# Designing a minibinder against a polyketide cyclase family protein

The target is a protein annotated as "polyketide cyclase / dehydrase and lipid transport", and the sequence used here may be just one domain of it.

Target sequence: MIGDRWGVTDSEISRRYPCDDFVVSPTLQAWRGVHVEAPADVVWPWVTQVRLAPYSYDWIDNLGRRSPRELVGLSEPRVGERFTTAGGRKLGRIVSVDPGIQLTATIIGAFMSYVLVPQEHHTRLLLKVVMQTTRWVALGLSVGDLIMARRQLVNLKQLAEHHHGGTAKD

Starting binder, 68 residues: QNPFEEVIKSILQLHQNAIEEYKEAKAEDDDDDDDDDDKIKDIIFLIYLTFYFIFLTIFTLILVALFQ

Modelled complex:
């Protein structure tokens, strides 16, 4: 499908994601990935802050509100907690968490897994999206997700890398 | 058979599902806040959600027209 793979290797596509357990025959499958020049324990808090904001294009999916650029000290995410906040309104639900390793949530019939794969002092931040819908709607959603998920992962990467460089001063 | 009708019907269902999810999320998280600003913000978000699904419908119908 067009736009279903961005920033991932073949092995990252072939691996198992927790979201795979929630949709038997997905018509939408999308894989996104970025390389983060920070260890997973630095990246993880930023991933969990998607509970506060989408971290993508704020003018598109956050009603112009700014996604927070500082860590706010959230507690570890729990199953059943709301997944994200868009435009100041909470949406979705977290369905699986392995702290420091993965966060899986559902939102409007889709399931999404954020997975951190440590590579010595760096991290592969991966996102898989699965959903069962019609073929044409899956194509439309796949292209839209490519645009929004790429921006999200790049933003989280940049925030984690900037924070990591800044903590060396302290 | 009619991919345009299929897209419209499917995205209408997604829109309804999103409204229901939003209402459930608000009910679980909602406290005693009855001020008019919160109600106005709700209306604005529901309108935004409607525009989001209208855009998704139009975009997907364009894809059907181009690639069917």
């Amino acid at each position: 499908m067009i736009g279903d793979r961005w920033g991932v290797t073949d092995s990252e596509i072939s691996r198992r994601y927790p979201c795979d357990d929630f949709v038997v025959s997905p018509t939408l499958q999308a894989w996104r990935g970025v390389h983060v020049e920070a260890p997973a324990d630095v990246v993880w808090p930023w991933v969990t802050q998607v509970r506060l904001a989408p971290y993508s294009y704020d003018w598109i999916d956050n009603l112009g509100r700014r996604s927070p650029r500082e860590l706010v000290g959230l507690s570890e995410p729990r199953v059943g907690e709301r997944f994200t906040t868009a435009g100041g309104r909470k949406l979705g639900r977290i369905v699986s968490v392995d702290p420091g390793i993965q966060l899986t949530a559902t939102i409007i019939g889709a399931f999404m897994s954020y997975v951190l794969v440590p590579q010595e002092h760096h991290t592969r931040l991966l996102l898989k999206v699965v959903m069962q819908t019609t073929r044409w709607v899956a194509l439309g959603l796949s292209v839209g997700d490519l645009i929004m998920a790429r921006r999200q992962l790049v933003n989280l990467k940049q925030l984690a890398e900037h924070h990591h460089g800044g903590t060396a001063k302290d | 058979q009619n991919p345009f009708e299929e897209v419209i019907k499917s995205i209408l269902q997604l829109h309804q599902n999103a409204i229901e999810e939003y209402k459930e999320a608000k009910a679980e998280d909602d406290d005693d806040d009855d001020d008019d600003d919160d109600k106005i913000k709700d209306i604005i978000f529901l309108i935004y959600l409607t525009f989001y699904f209208i855009f998704l419908t139009i975009f997907t119908l364009i894809l059907v027209a181009l690639f069917q």

The target site has a basic region (Arg65, Arg82, Arg89, Lys90, Arg93), nonpolar side chains including Leu91, Ile108 and Met131, and a hydrophobic helical stretch from Trp136 to Val143. The starting binder meets it with two helices and serves as the current lead until a variant improves on it. All structures and outcomes here come from computational prediction, not laboratory measurement.

## 1. E28S and L63Q

Applied to the current lead, E28S and L63Q are predicted to strongly disfavor binding. Binder Glu28 forms salt bridges with target Arg82 and Arg93, whereas serine only grazes Arg82. Binder Gln63 still meets target Leu139, but sets a polar amide against a hydrocarbon. Either change could be costly.

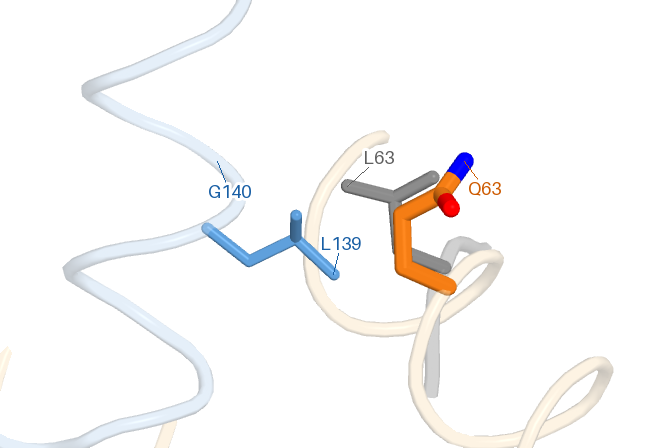
L63Q near target Leu139 and Gly140, with the old side chain gray, the new one orange and target residues blue. Only one of the repeated predictions is pictured each time, with dashes for its possible hydrogen bonds; the description keeps to bonds found in a majority of the models.

## 2. D38E, F45M, F59Y and L63S

The variant with D38E, F45M, F59Y and L63S probably binds far less strongly. It has no reliable pose, so its contacts cannot be read. The mutations disturb both ends of binder helix 2's interface: Asp38 and Phe45 at target Arg89, and Phe59 and Leu63 on the hydrophobic helix.

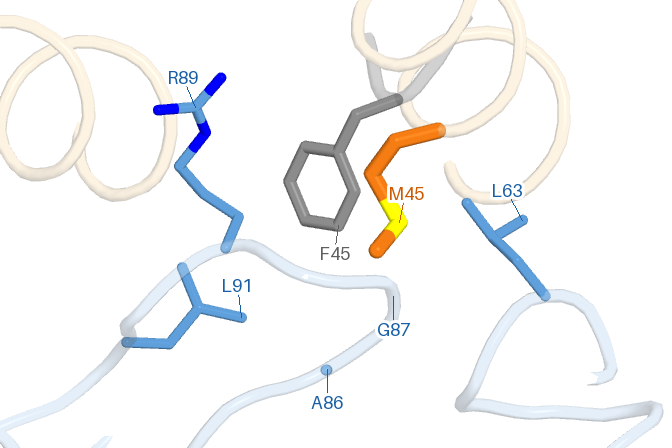
F45M with target Leu63, Ala86, Gly87, Arg89 and Leu91.

## 3. L14K and Q68L

The binder bearing L14K and Q68L is predicted to fall far short of the current lead. The model cannot place it confidently. Binder Leu14 normally rests on target Met131, a nonpolar spot that may poorly accommodate lysine's charge. Replacing the terminal Gln68, beside target Trp136, could also contribute.

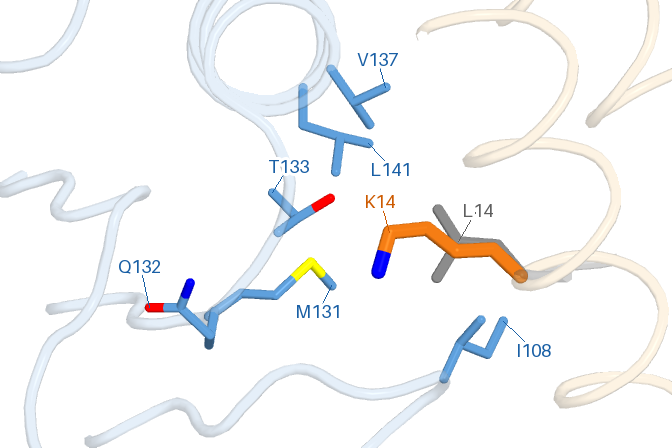
L14K among target Ile108, Met131, Thr133, Val137 and Leu141.

## 4. Y48V, F53V, F59Q and Q68M

Together, Y48V, F53V, F59Q and Q68M are expected to greatly destabilize the complex. Binder Val48 keeps contact with target Leu63 but cannot make tyrosine's hydrogen bond to the Ile60 backbone. Gln59 gains a hydrogen bond to the target's Gly140 backbone, while Met68 leaves target Trp136. Binder position 53 has no steady contact either way. Removing three aromatic rings may cost more than the new bond returns.

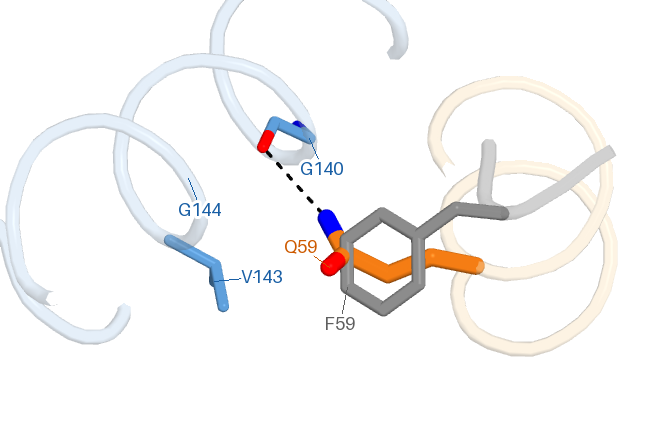
F59Q beside target Gly140, Val143 and Gly144.

## 5. L14S, E24I, L63F and Q68A

The combination of L14S, E24I, L63F and Q68A badly hurts predicted binding. No dependable pose emerges. Serine removes most of the binder side chain that covers target Met131, and phenylalanine adds bulk at target Leu139. Binder Glu24 only brushes target Arg82 to begin with, and Ala68 offers target Trp136 little surface.

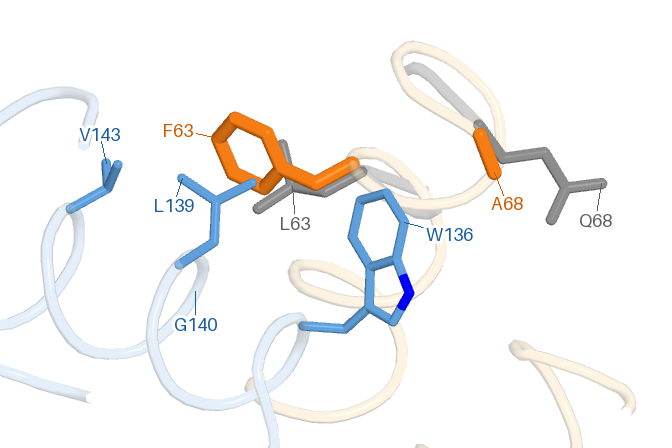
L63F and Q68A near target Trp136, Leu139, Gly140 and Val143.

## 6. I11S, Y22I, A25M and K26Y

Predicted binding with I11S, Y22I, A25M and K26Y worsens sharply. Binder Met25 reaches further, to target Leu91 and Gly92, and Tyr26 removes a positive charge near target Arg89. However, binder Ser11 nearly loses target Val137, Ile22 leaves Arg89, and the unchanged Asp38 loses its salt bridge and hydrogen bond to that arginine. The losses seem to outweigh the gains.

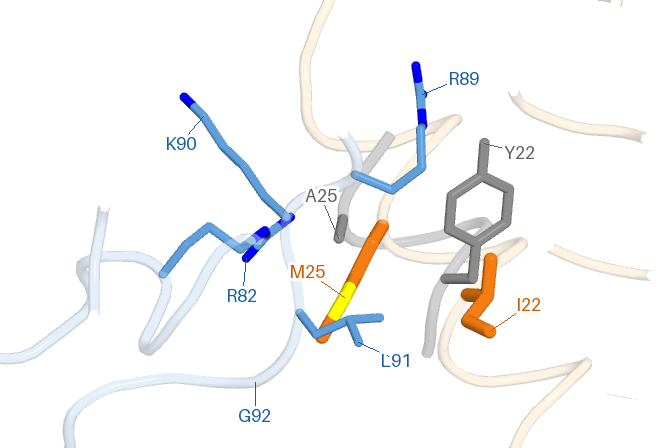
A25M and Y22I with target Arg82, Arg89, Lys90, Leu91 and Gly92.

## 7. E6W, V7A, L14F and A25F

Applied to the current lead, E6W, V7A, L14F and A25F heavily disfavor binding in the model. Binder Trp6 moves from target Thr134 to Arg135 and Trp136, and Ala7 stays on Trp136. Phe14 adds target Ile108, Val137 and Leu141, while Phe25 reaches Gly92, Arg93 and Thr106. Yet binder Ile11 loses target Val137, and binder Glu28 loses target Arg82. The bulky rings may displace helix 1 from its original fit.

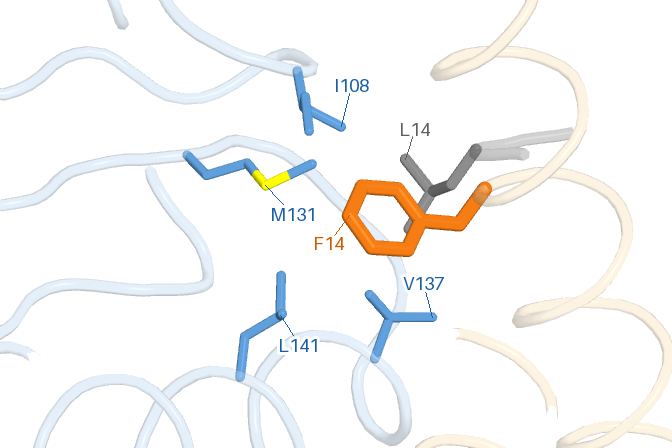
L14F among target Ile108, Met131, Val137 and Leu141.

## 8. E6D and A25P

The variant with E6D and A25P probably binds much less strongly. The binder's shorter Asp6 no longer reaches target Thr134, and Pro25 leaves target Arg82. Proline lacks the backbone NH that a helix needs, so local distortion could explain why nearby binder Glu28 loses both salt bridges.

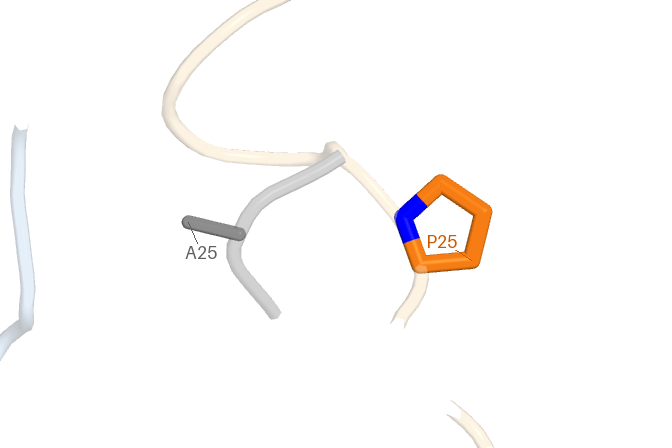
A25P with the old binder laid onto the new pose and no target residue close enough to draw.

## 9. L14Y, E28A, L56I and L63V

The binder bearing L14Y, E28A, L56I and L63V is predicted to underperform the current lead by a wide margin. Its placement is uncertain. Alanine removes the charge that pairs with target Arg82 and Arg93, and the binder leucines facing target Met131, Leu141 and Leu139 all change shape. No single cause can be separated out.

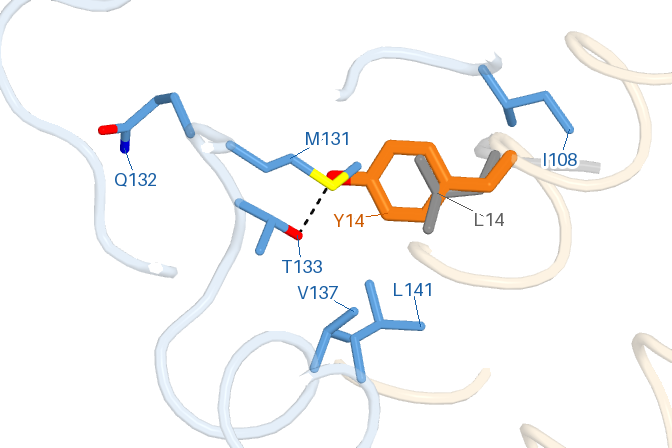
L14Y near target Ile108, Met131, Thr133, Val137 and Leu141.

## 10. E6D, K26R, F45Y and F67I

The expected outcome of E6D, K26R, F45Y and F67I is a less stable complex. Binder Asp6 again misses target Thr134. Arg26 touches target Arg89 but keeps like charges close, and Tyr45 holds target Leu91 while losing Arg89. Binder Ile67 stays on target Trp136, suggesting that this contact does not require a ring.

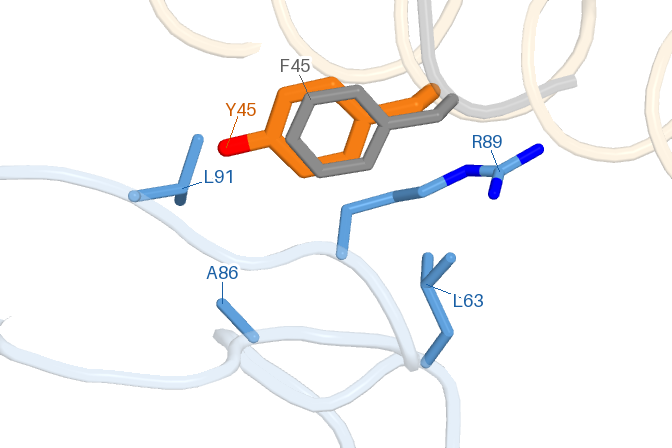
F45Y with target Leu63, Ala86, Arg89 and Leu91.

## 11. A18S, E21R, F59Y and T60Y

The set of A18S, E21R, F59Y and T60Y severely hurts predicted binding. No trustworthy pose results. In the current lead, binder Ala18 and Glu21 sit on target Ile108, with Glu21 hydrogen-bonded to its backbone. Arginine would bring positive charge toward an already basic surface, and the two tyrosines might crowd the target helix at Trp136 and Gly140.

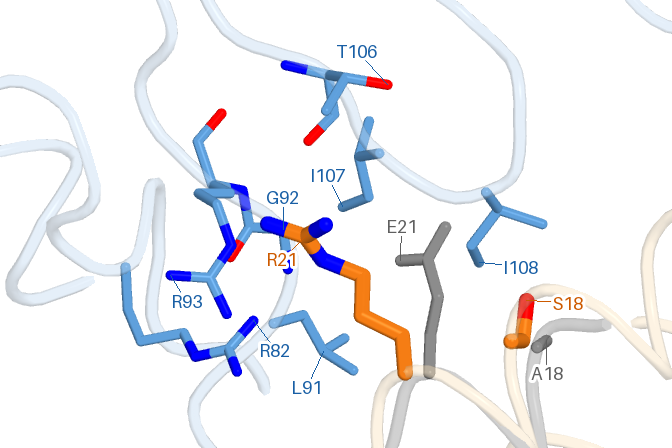
E21R and A18S, with the variant laid onto the earlier design's pose, near target Arg82, Leu91, Arg93 and Ile108.

## 12. S10T and Y22F

Predicted binding with S10T and Y22F improves. Binder Ser10 only skims target Thr134 and Val137, whereas threonine, with its extra methyl, rests against both and plausibly fills a small gap. Phe22 keeps target Arg89 but gives up Leu91, and binder Phe45 gains target Ala86. Neither mutation is tested alone, and both carry forward in the new current lead.

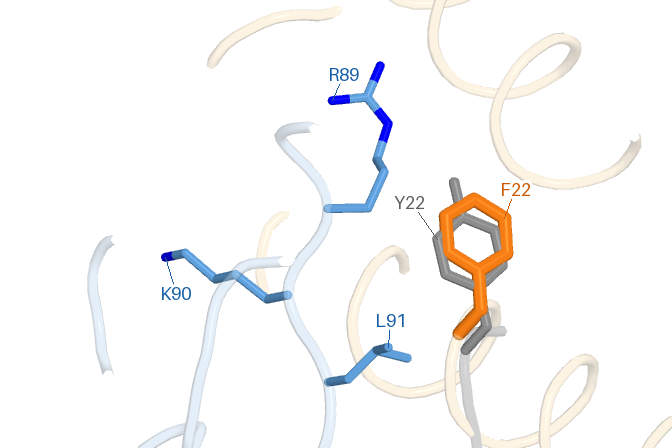
Y22F beside target Arg89, Lys90 and Leu91.

## 13. E6Q, L14I, L63D and V64I

Applied to the current lead, E6Q, L14I, L63D and V64I are predicted to strongly disfavor binding. The model settles on no clear pose. The binder mutations facing target Thr134, Met131 and Trp136 are fairly conservative. Asp63 is the likeliest problem, since it puts a charge against target Leu139.

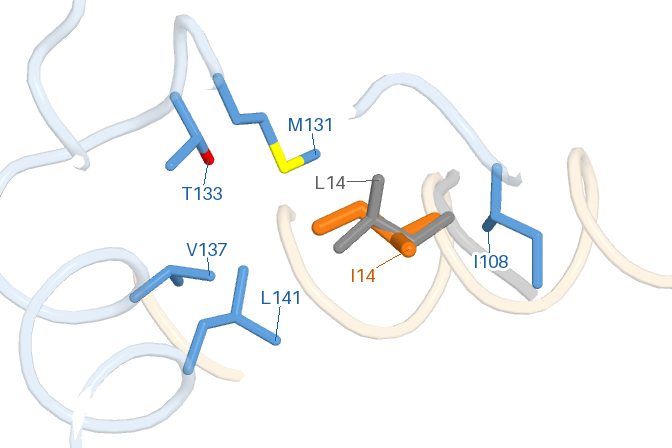
L14I among target Ile108, Met131, Thr133, Val137 and Leu141.

## 14. I11L and F22V

The variant with I11L and F22V probably binds about as strongly as the current lead. Binder Leu11 preserves the contact with target Val137. Val22 trades target Arg89 for Leu91, which binder Phe45 now leaves. These nonpolar swaps appear tolerated together, but neither is carried forward.

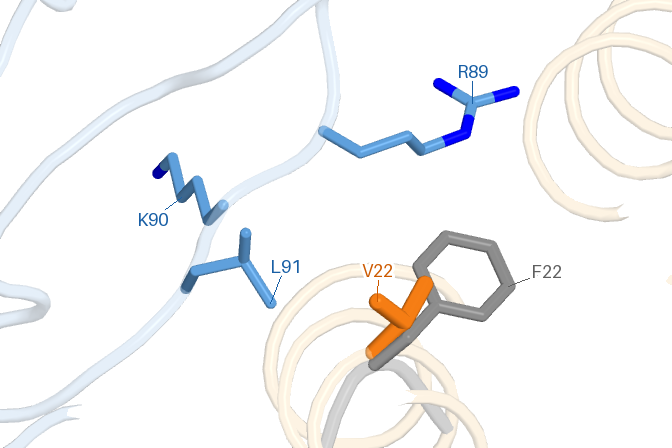
F22V beside target Arg89, Lys90 and Leu91.

## 15. A25P, D38N, D42E and F67Y

The binder bearing A25P, D38N, D42E and F67Y is expected to perform far below the current lead. As before, binder Pro25 comes with the loss of both Glu28 salt bridges. Asn38 keeps a backbone hydrogen bond with target Arg89, but neither it nor Glu42 forms a salt bridge there. Tyr67 stays on target Trp136, so the lost charge pairs are the more evident damage.

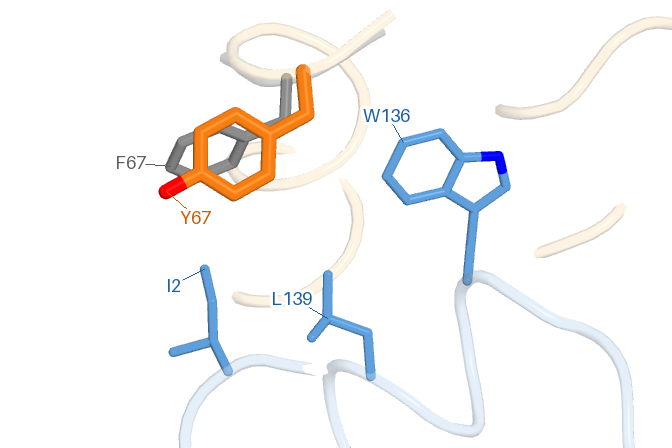
F67Y near target Ile2, Trp136 and Leu139.

## 16. F22Q, E28W, K41D and Y48H

Together, F22Q, E28W, K41D and Y48H greatly destabilize the modelled complex. Binder Gln22 keeps target Arg89, but Trp28 finds no steady partner and His48 loses the hydrogen bond to target Ile60. Binder Glu21 also leaves target Ile108. Asp41 has a suitable charge for target Arg65 and Arg89, yet hardly reaches them.

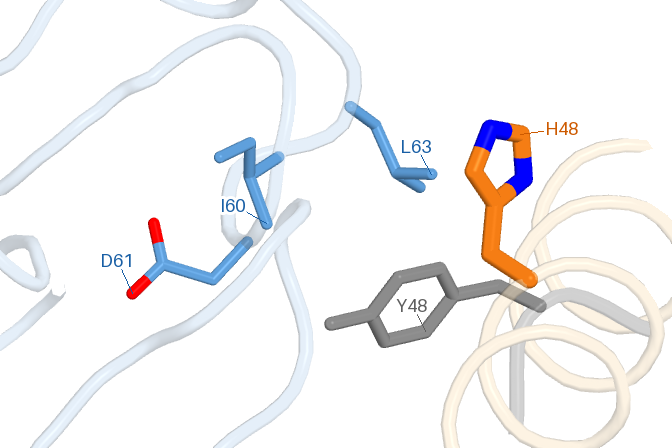
Y48H with target Ile60, Asp61 and Leu63.

## 17. K9E, K41E, Y52R and F67L

The combination of K9E, K41E, Y52R and F67L helps predicted binding. Binder Lys41 sits near the like-charged target Arg65, whereas Glu41, longer than aspartate, forms salt bridges with both Arg65 and Arg89. That is the most plausible source of the gain, though it is not isolated. Binder Glu9 has no steady contact, Arg52 grazes target Ile60 and Asp61, and Leu67 keeps target Trp136. All four mutations carry forward.

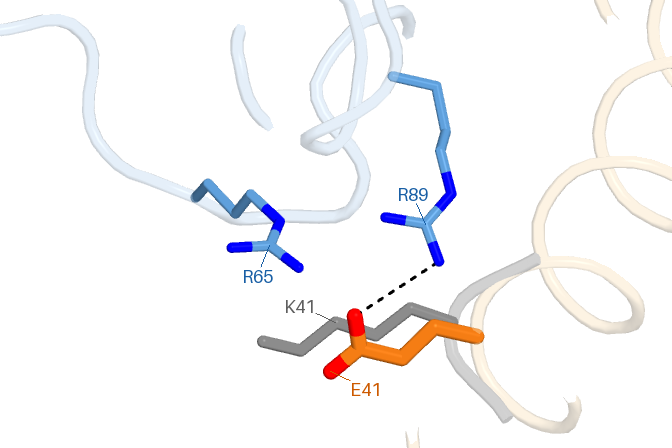
K41E with target Arg65 and Arg89.

## The best design

The best design comes from trial 17 and carries K9E, S10T, Y22F, K41E, Y52R and F67L. It is predicted to bind better than the start, with a confidently modelled interface.

Final sequence: QNPFEEVIETILQLHQNAIEEFKEAKAEDDDDDDDDDDKIEDIIFLIYLTFRFIFLTIFTLILVALLQ

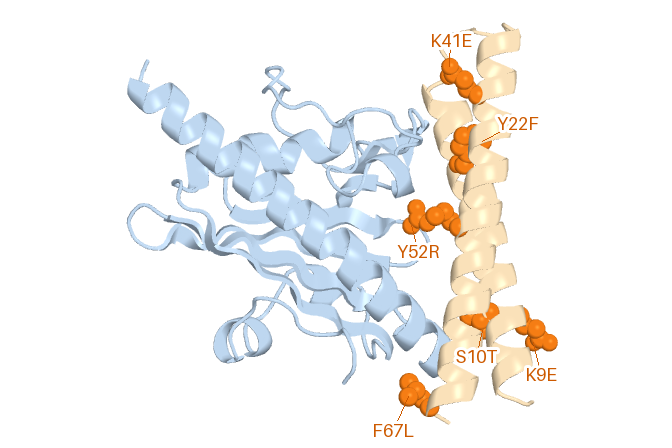
The whole final complex, with the target pale blue, the binder pale orange and side chains that differ from the start as orange spheres.

## What this target wants

Because mutations always come in groups, these preferences are inferences. At the target's basic region, the predictions favor acidic binder side chains with enough reach: Glu28 for Arg82 and Arg93, Asp29 for Lys90, Asp38 and Asp42 for Arg89, and Glu41 for both Arg65 and Arg89.

On binder helix 1, they favor a close fit of modest side chains: Thr10 and isoleucine or leucine at 11 against target Val137, Leu14 against Met131, Ala18 against Ile108, and Ala25 by Arg82. Binder position 22 accepts phenylalanine or valine, and Glu21 supplies hydrogen bonds to the target backbone.

On binder helix 2, they favor keeping Phe45 by target Arg89 and Tyr48 bonded to the target's Ile60 backbone. Binder Leu56, Phe59, Thr60, Leu63, Val64 and Leu67 give the target's hydrophobic helix a largely nonpolar cover.

The predictions argue against proline at binder position 25, removing the charge at 28, and adding bulk merely to gain contacts. Every variant that replaces binder Leu14 or Leu63 is predicted to bind far worse, so both are best kept as leucine.